Binding the Sulfur Carrier Protein ThiS

Target, bacterial ThiS: MNVLINGKTEALPENTTLTALLTLYDRPVKTVVMERNGQIVPMRDFDKTVLSDGDQIEIVHFVGGG

Starting design, an 83-residue minibinder: SPEVKRSFLTEFTLVLADIVNTKGKGEKPSAKTLSIAKKLKNEVKAMGGPDKVRKKLFEKMKDVMPVSDEDVDLLLDFIKNVQ

Predicted complex (target, then binder):
Amino acid sequence: MNVLINGKTEALPENTTLTALLTLYDRPVKTVVMERNGQIVPMRDFDKTVLSDGDQIEIVHFVGGG
Amino acid sequence: SPEVKRSFLTEFTLVLADIVNTKGKGEKPSAKTLSIAKKLKNEVKAMGGPDKVRKKLFEKMKDVMPVSDEDVDLLLDFIKNVQ
């Protein structure tokens, strides 16, 4: 399936979750904010958020408190 | 990319992420961030000002990002002072 990630189309396996996506990008969960189709996804939902063909994902780096 | 409608929580979150990231790089926040922050300034004023919204905003933002009290203070101060 094709997903728009930070403005670039990427081919991903079917049933890819947001957690699996972060693993592919070698990004720790605690360092990012994720937006799917204009909505921020809570970190607790990354494991159960399954991407669909044509989804728009923004992965935003964030390390607060710093 | 298609235009996407965003909630206020999403807008607050995106502004905070950009101001923290650009400050760490010695850069100015994006024009998009400034535009969103100006919109949020009016909304915070309508809700009774930063002090009235801070606690609920912090609670909601903690649900979606690893935010500290200092981050929320930085965010609200930035929004208050944006031209």

The site on ThiS runs across strand residues V33, E35 and E58 to H61, loop residues including N37, G38, I40, P42, Q56 and F62, the helical R44, and the glycine tail, G64 to G66. All structures and binding outcomes here are computed predictions, and none comes from an assay.

Each step mutates the incumbent, the best design so far, and is compared with it. Mutated residues always belong to the binder, and the partners they touch belong to the target.

Step 1. Does L16->F/D63->N/V64->M/P66->V weaken the interaction between binder and target? L16 rests on the target's F62, D63 forms a salt bridge with R44, V64 lies against I40 and P42, and P66 meets M43 and F62. Prediction: Yes, it weakens the interaction, and the starting design stays. The variant has no reliable placement on ThiS. Reshaping several nonpolar contacts together may spoil the fit, but no single mutation can be blamed.

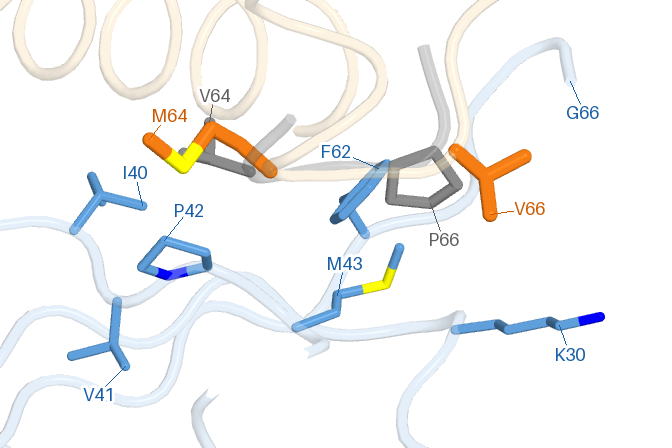
V64->M and P66->V near the target's I40, P42, M43 and F62, with old side chains gray, new ones orange and target residues blue. The close-ups each come from a single predicted structure, whose polar contacts are dashed; the discussion ignores those that don't recur across predictions.

Step 2. Say whether L16->F/S68->A/D71->H hurts or helps binding. L16 touches the target's F62, S68 grazes G65, and D71 lies against G64 while hydrogen bonding to the G65 backbone. Prediction: Hurts, so the starting design remains. Again the binding position is uncertain. Phenylalanine at 16, shared with step 1, may crowd F62, though histidine at 71 could also loosen the hold on the tail.

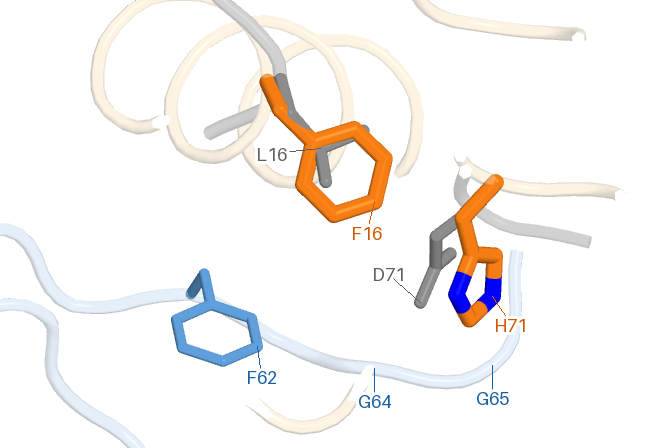
D71->H and L16->F beside the target's F62, G64 and G65.

Step 3. Assess whether T13->V/K23->R/V64->L damages binding. T13, in the first helix, contacts the target's V33 and I40; V64, in the third, contacts I40 and P42; K23 has no lasting partner. Prediction: It doesn't; binding improves, and this variant becomes the incumbent. The partners are unchanged. Valine replaces a hydroxyl with a methyl and leucine adds a carbon, which plausibly suits this greasy patch.

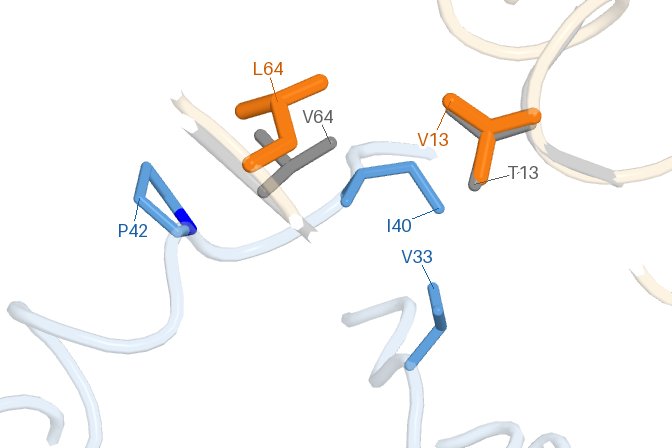
V64->L and T13->V with the target's V33, I40 and P42.

Step 4. What happens to binding in the D18->R/D63->K/E70->K variant? D63 has a salt bridge and a backbone hydrogen bond to the target's R44, while D18 and E70 make no consistent contact. Prediction: It likely goes up, and all three mutations carry forward. K63 keeps only the backbone bond, and R18 brushes E58 and V60. The binder's V4, T10 and L14 gain contacts with Q56, E35 and I40 respectively, while V13 leaves V33. Added positive charge may complement the target's E35 and E58, and the R44 salt bridge appears dispensable.

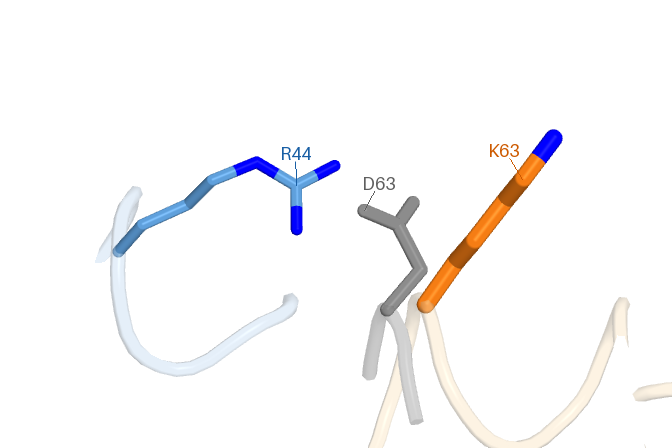
D63->K next to the target's R44.

Step 5. Does A17->G/R18->E/K63->Q/P66->D weaken the interaction? A17 nestles among the target's V33, V60 and F62, R18 skims E58 and V60, K63 bonds to R44 through backbone, and P66 rests on F62. Prediction: Yes, it weakens it greatly, and the incumbent stands. No dependable complex emerges. Glycine removes a well-enclosed methyl and can destabilize a helix, while the new acids would face E58 and the nonpolar F62; any of these could contribute.

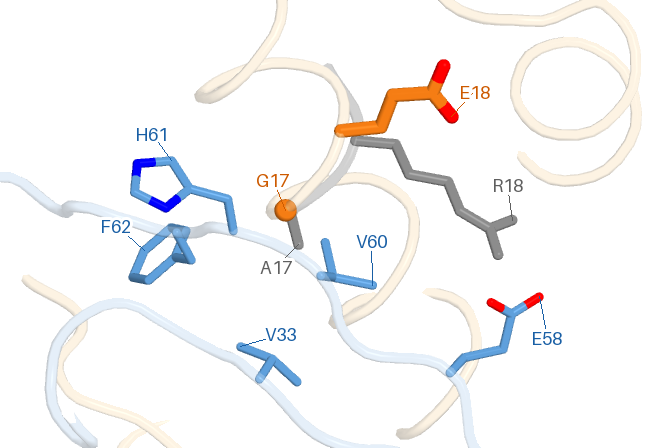
A17->G and R18->E near the target's V33, E58, V60 and F62.

Step 6. Say whether F8->P/N21->E hurts or helps binding. Both sit in the first helix, where N21 touches the target's H61 and F8 has no regular partner. Prediction: Helps, and both mutations are kept. E21 lies along V60 and H61 and hydrogen bonds to the H61 backbone, while P8 stays clear of the target. Glutamate's longer reach probably suits this strand edge, although proline may contribute by shaping the helix's start.

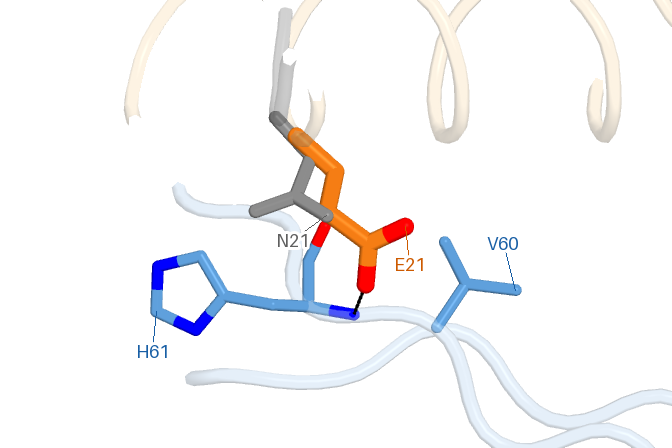
N21->E beside the target's V60 and H61.

Step 7. Assess whether E21->A/K63->F damages binding. E21 holds the target's V60 and H61, and K63 has its backbone bond to R44. Prediction: It does; binding suffers badly, and the incumbent stays. A21 only grazes its partners, and F63 merely brushes P42 and R44, so both hydrogen bonds vanish. The binder's R18 also loses V60 and a salt bridge it has by now formed with E58, and R6 eases away from E35. L64 gains P42, which apparently cannot offset the lost polar anchors.

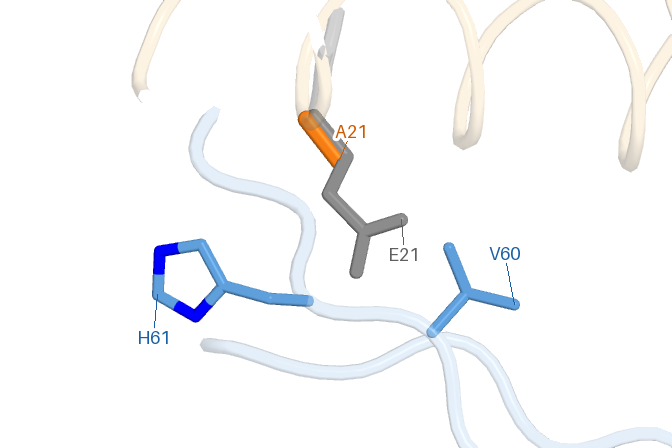
E21->A with the target's V60 and H61.

Step 8. What happens to binding in the V4->I/V20->S variant? V4, in the opening loop, touches the target's N37, G38 and Q56, and V20 touches F62. Prediction: It likely goes up, giving a new incumbent. I4 keeps N37 and Q56 but leaves G38, S20 still meets F62, and the binder's S68 settles against G65. These small shifts do not clearly explain the gain.

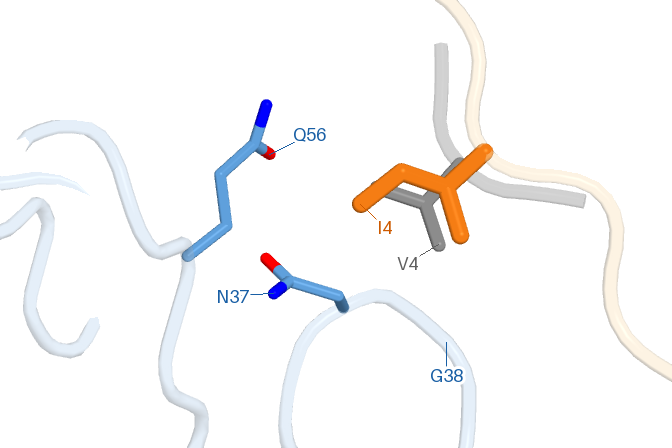
V4->I near the target's N37, G38 and Q56.

Step 9. Does T10->S/A17->E/M65->L weaken the interaction? T10 leans on the target's I40, A17 fits among V33, V60 and F62, and M65 spans V33 and F62. Prediction: Yes, severely, and the mutations are dropped. The variant cannot be placed with confidence. A large, charged glutamate in alanine's snug nonpolar space is the likeliest cause, though it is not tested alone.

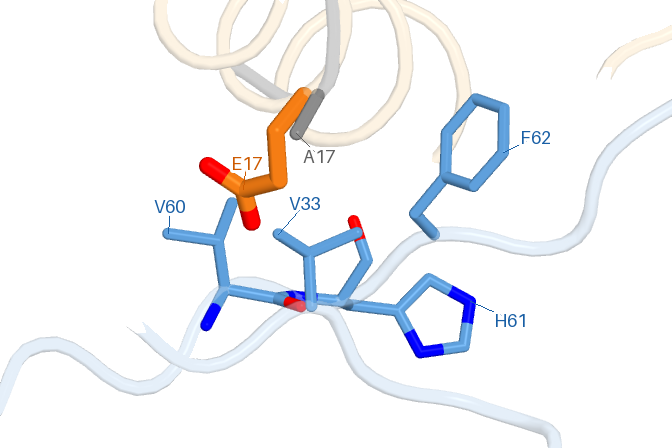
A17->E, laid onto the earlier design's pose, among the target's V33, V60 and F62.

Step 10. Say whether L14->K/L16->I hurts or helps binding. L14 lies against the target's E35 and I40, and L16 against F62. Prediction: Hurts, by a wide margin, so the incumbent holds. K14 forms a salt bridge with E35 but gives up I40, and I16 scarcely reaches F62. The binder's E21 loses V60 and its H61 hydrogen bond, and S68 leaves G65, while L64 gains P42. The new charge pair seems a poor trade for the leucines' nonpolar fit.

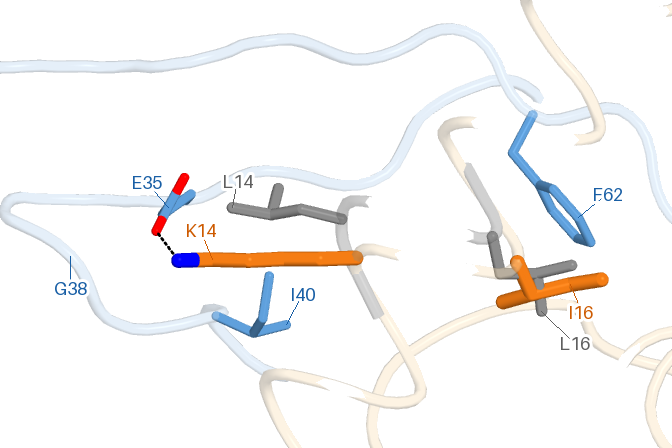
L14->K and L16->I with the target's E35, I40 and F62.

Step 11. Assess whether K5->S/E21->G damages binding. K5 just brushes the target's G38, while E21 contacts V60 and bonds to the H61 backbone. Prediction: It does; binding suffers, and the incumbent is retained. Neither new residue keeps a partner, and the binder's R18 slips off V60, although L64 gains P42. As in step 7, shortening residue 21 probably releases this end of the helix.

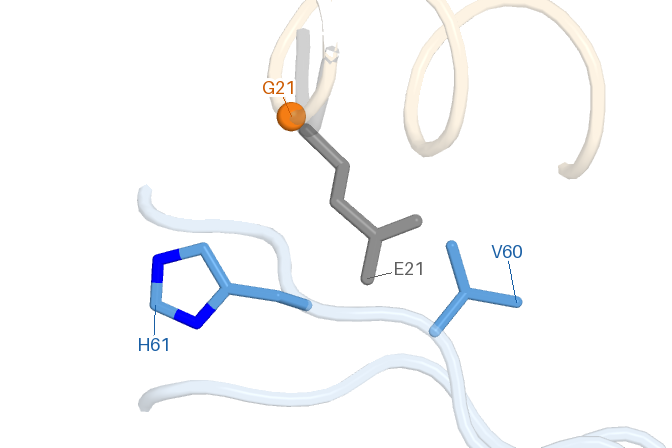
E21->G beside the target's V60 and H61.

Step 12. What happens to binding in the E3->G/K41->R/R54->K/S68->T variant? S68, in a loop, rests on the target's G65, and the other three have no persistent contact. Prediction: It likely goes up, and all four mutations join the incumbent. T68 lightly touches G64 and G65, and the rest still have no partner. The contacts offer no explanation; an effect on the binder's own fold or charge is possible.

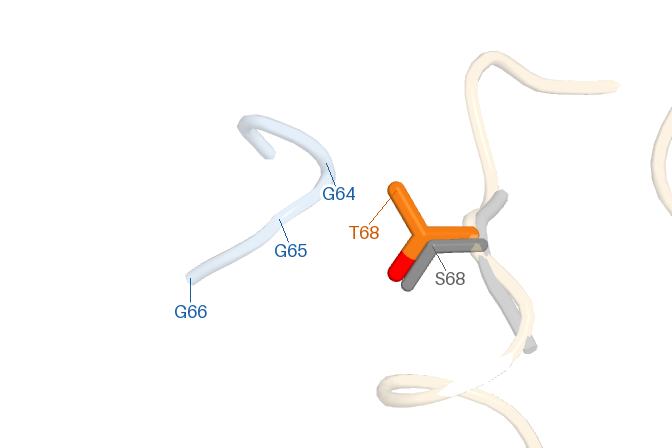
S68->T near the target's G64, G65 and G66.

Step 13. Does S1->G/I4->M/R18->E/R23->W weaken the interaction? S1 hydrogen bonds to the target's Q56, I4 touches N37 and Q56, R18 pairs with E58 and lies on V60, and R23 has no partner. Prediction: Yes, sharply, and the incumbent stays. G1, E18 and W23 make no lasting contact, and M4 trades N37 for G38. The binder's A17 loses V33 and V60 and L14 loses E35, while V13 gains V33 and K70 gains G66. Repulsion between E18 and the target's E58 may displace the helix.

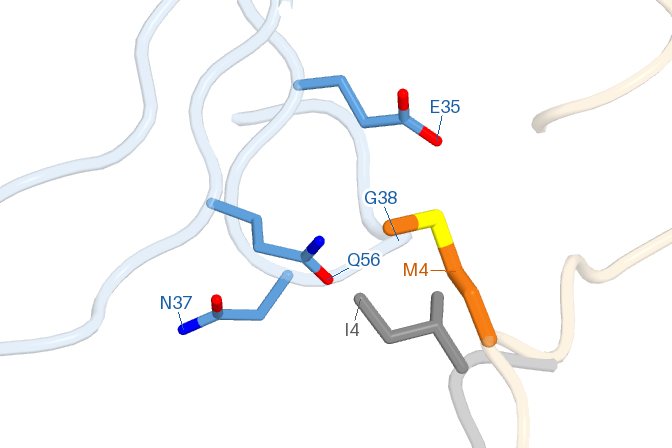
I4->M among the target's N37, G38 and Q56.

Step 14. Say whether I4->A/R6->L/A17->E/V67->I hurts or helps binding. I4 meets the target's N37 and Q56, R6 forms a salt bridge with E35, A17 sits among V33, V60 and F62, and V67 grazes F62. Prediction: Hurts heavily, and nothing carries forward. No trustworthy pose results. Glutamate at 17, shared with step 9, is again a suspect, and leucine at 6 cannot supply the charge that pairs with E35.

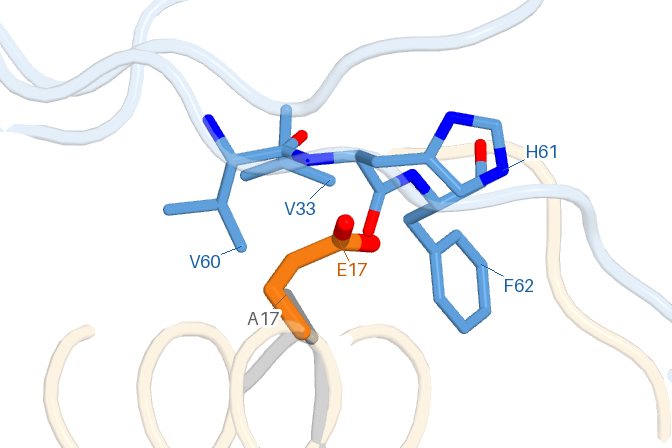
A17->E, overlaid on the earlier design's pose, with the target's V33, V60, H61 and F62.

Step 15. Assess whether R18->E/K63->L/V67->W damages binding. R18 engages the target's E58 and V60, K63 bonds to R44 through backbone, and V67 lightly touches F62. Prediction: It does; binding suffers greatly, and the incumbent remains. E18 loses both partners, L63 keeps the backbone bond, and W67 covers V33 and F62. The binder's L64 and M65 gain M43 and V13 gains V33, but L16 and A17 lose F62 and L14 loses E35. Charge reversal and tryptophan's bulk may together pry the first helix away.

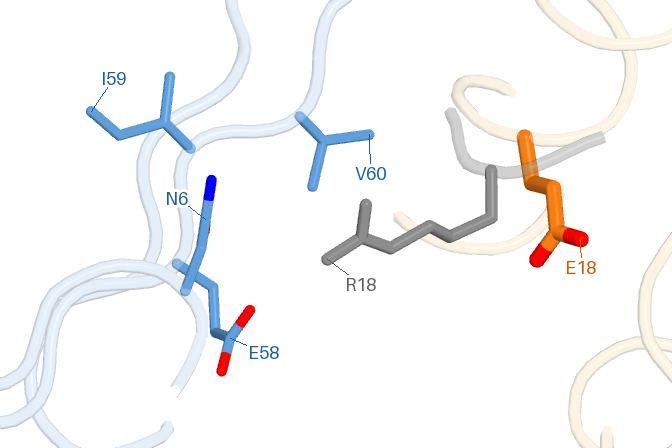
R18->E near the target's E58 and V60.

Step 16. What happens to binding in the S1->Q/L16->K/R18->S variant? S1 hydrogen bonds to the target's Q56, L16 rests on F62, and R18 holds E58 and V60. Prediction: It likely goes down steeply, leaving the incumbent in place. Q1 only skims Q56, K16 has no partner, and S18 just grazes V60. The binder's E21 and D71 lose their bonds to the H61 and G65 backbones, though V13 gains V33. Giving up nonpolar contact and a salt bridge together probably loosens the wider interface.

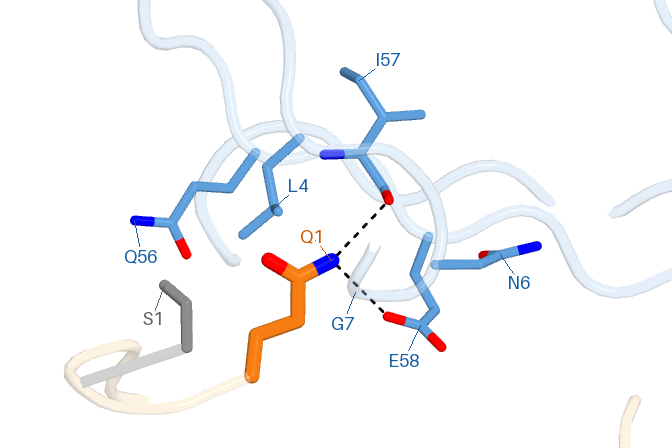
S1->Q, with the old binder laid onto the new pose, near the target's Q56.

The best design is the step 12 variant, which accumulates the mutations of steps 3, 4, 6, 8 and 12. It is predicted to bind far better than the start, with a confidently modelled interface.

Final design: SPGIKRSPLTEFVLVLARISETRGKGEKPSAKTLSIAKKLRNEVKAMGGPDKVKKKLFEKMKKLMPVTDKDVDLLLDFIKNVQ

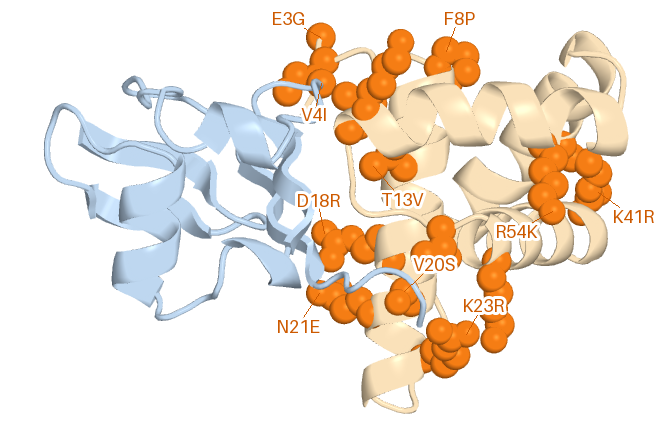
The whole final complex, with the target pale blue, the binder pale orange and side chains that differ from the start as orange spheres.

What does ThiS want from a binder? Since mutations always come in groups, individual preferences are inferences. The predictions favor a close nonpolar fit over the target's V33, I40, V60 and F62, supplied by the binder's V13, L14, L16, A17, L64, M65 and P66, with T10 and S20 alongside. Small alanine suits position 17, and leucine suits 14 and 16.

Around that core, they favor arginines at binder positions 6 and 18 to pair with the target's E35 and E58, glutamate at 21 for the H61 backbone, and aspartate at 71 for the G65 backbone. The binder's S1 and I4 hold the target's Q56 and N37, and K63 keeps a backbone bond to R44 without needing a salt bridge.

The predictions disfavor variants with glycine or glutamate at 17, glutamate or serine at 18, a very short residue at 21, lysine at 14, or phenylalanine, isoleucine or lysine at 16. They also discourage buying a new contact at the cost of the first helix's fit.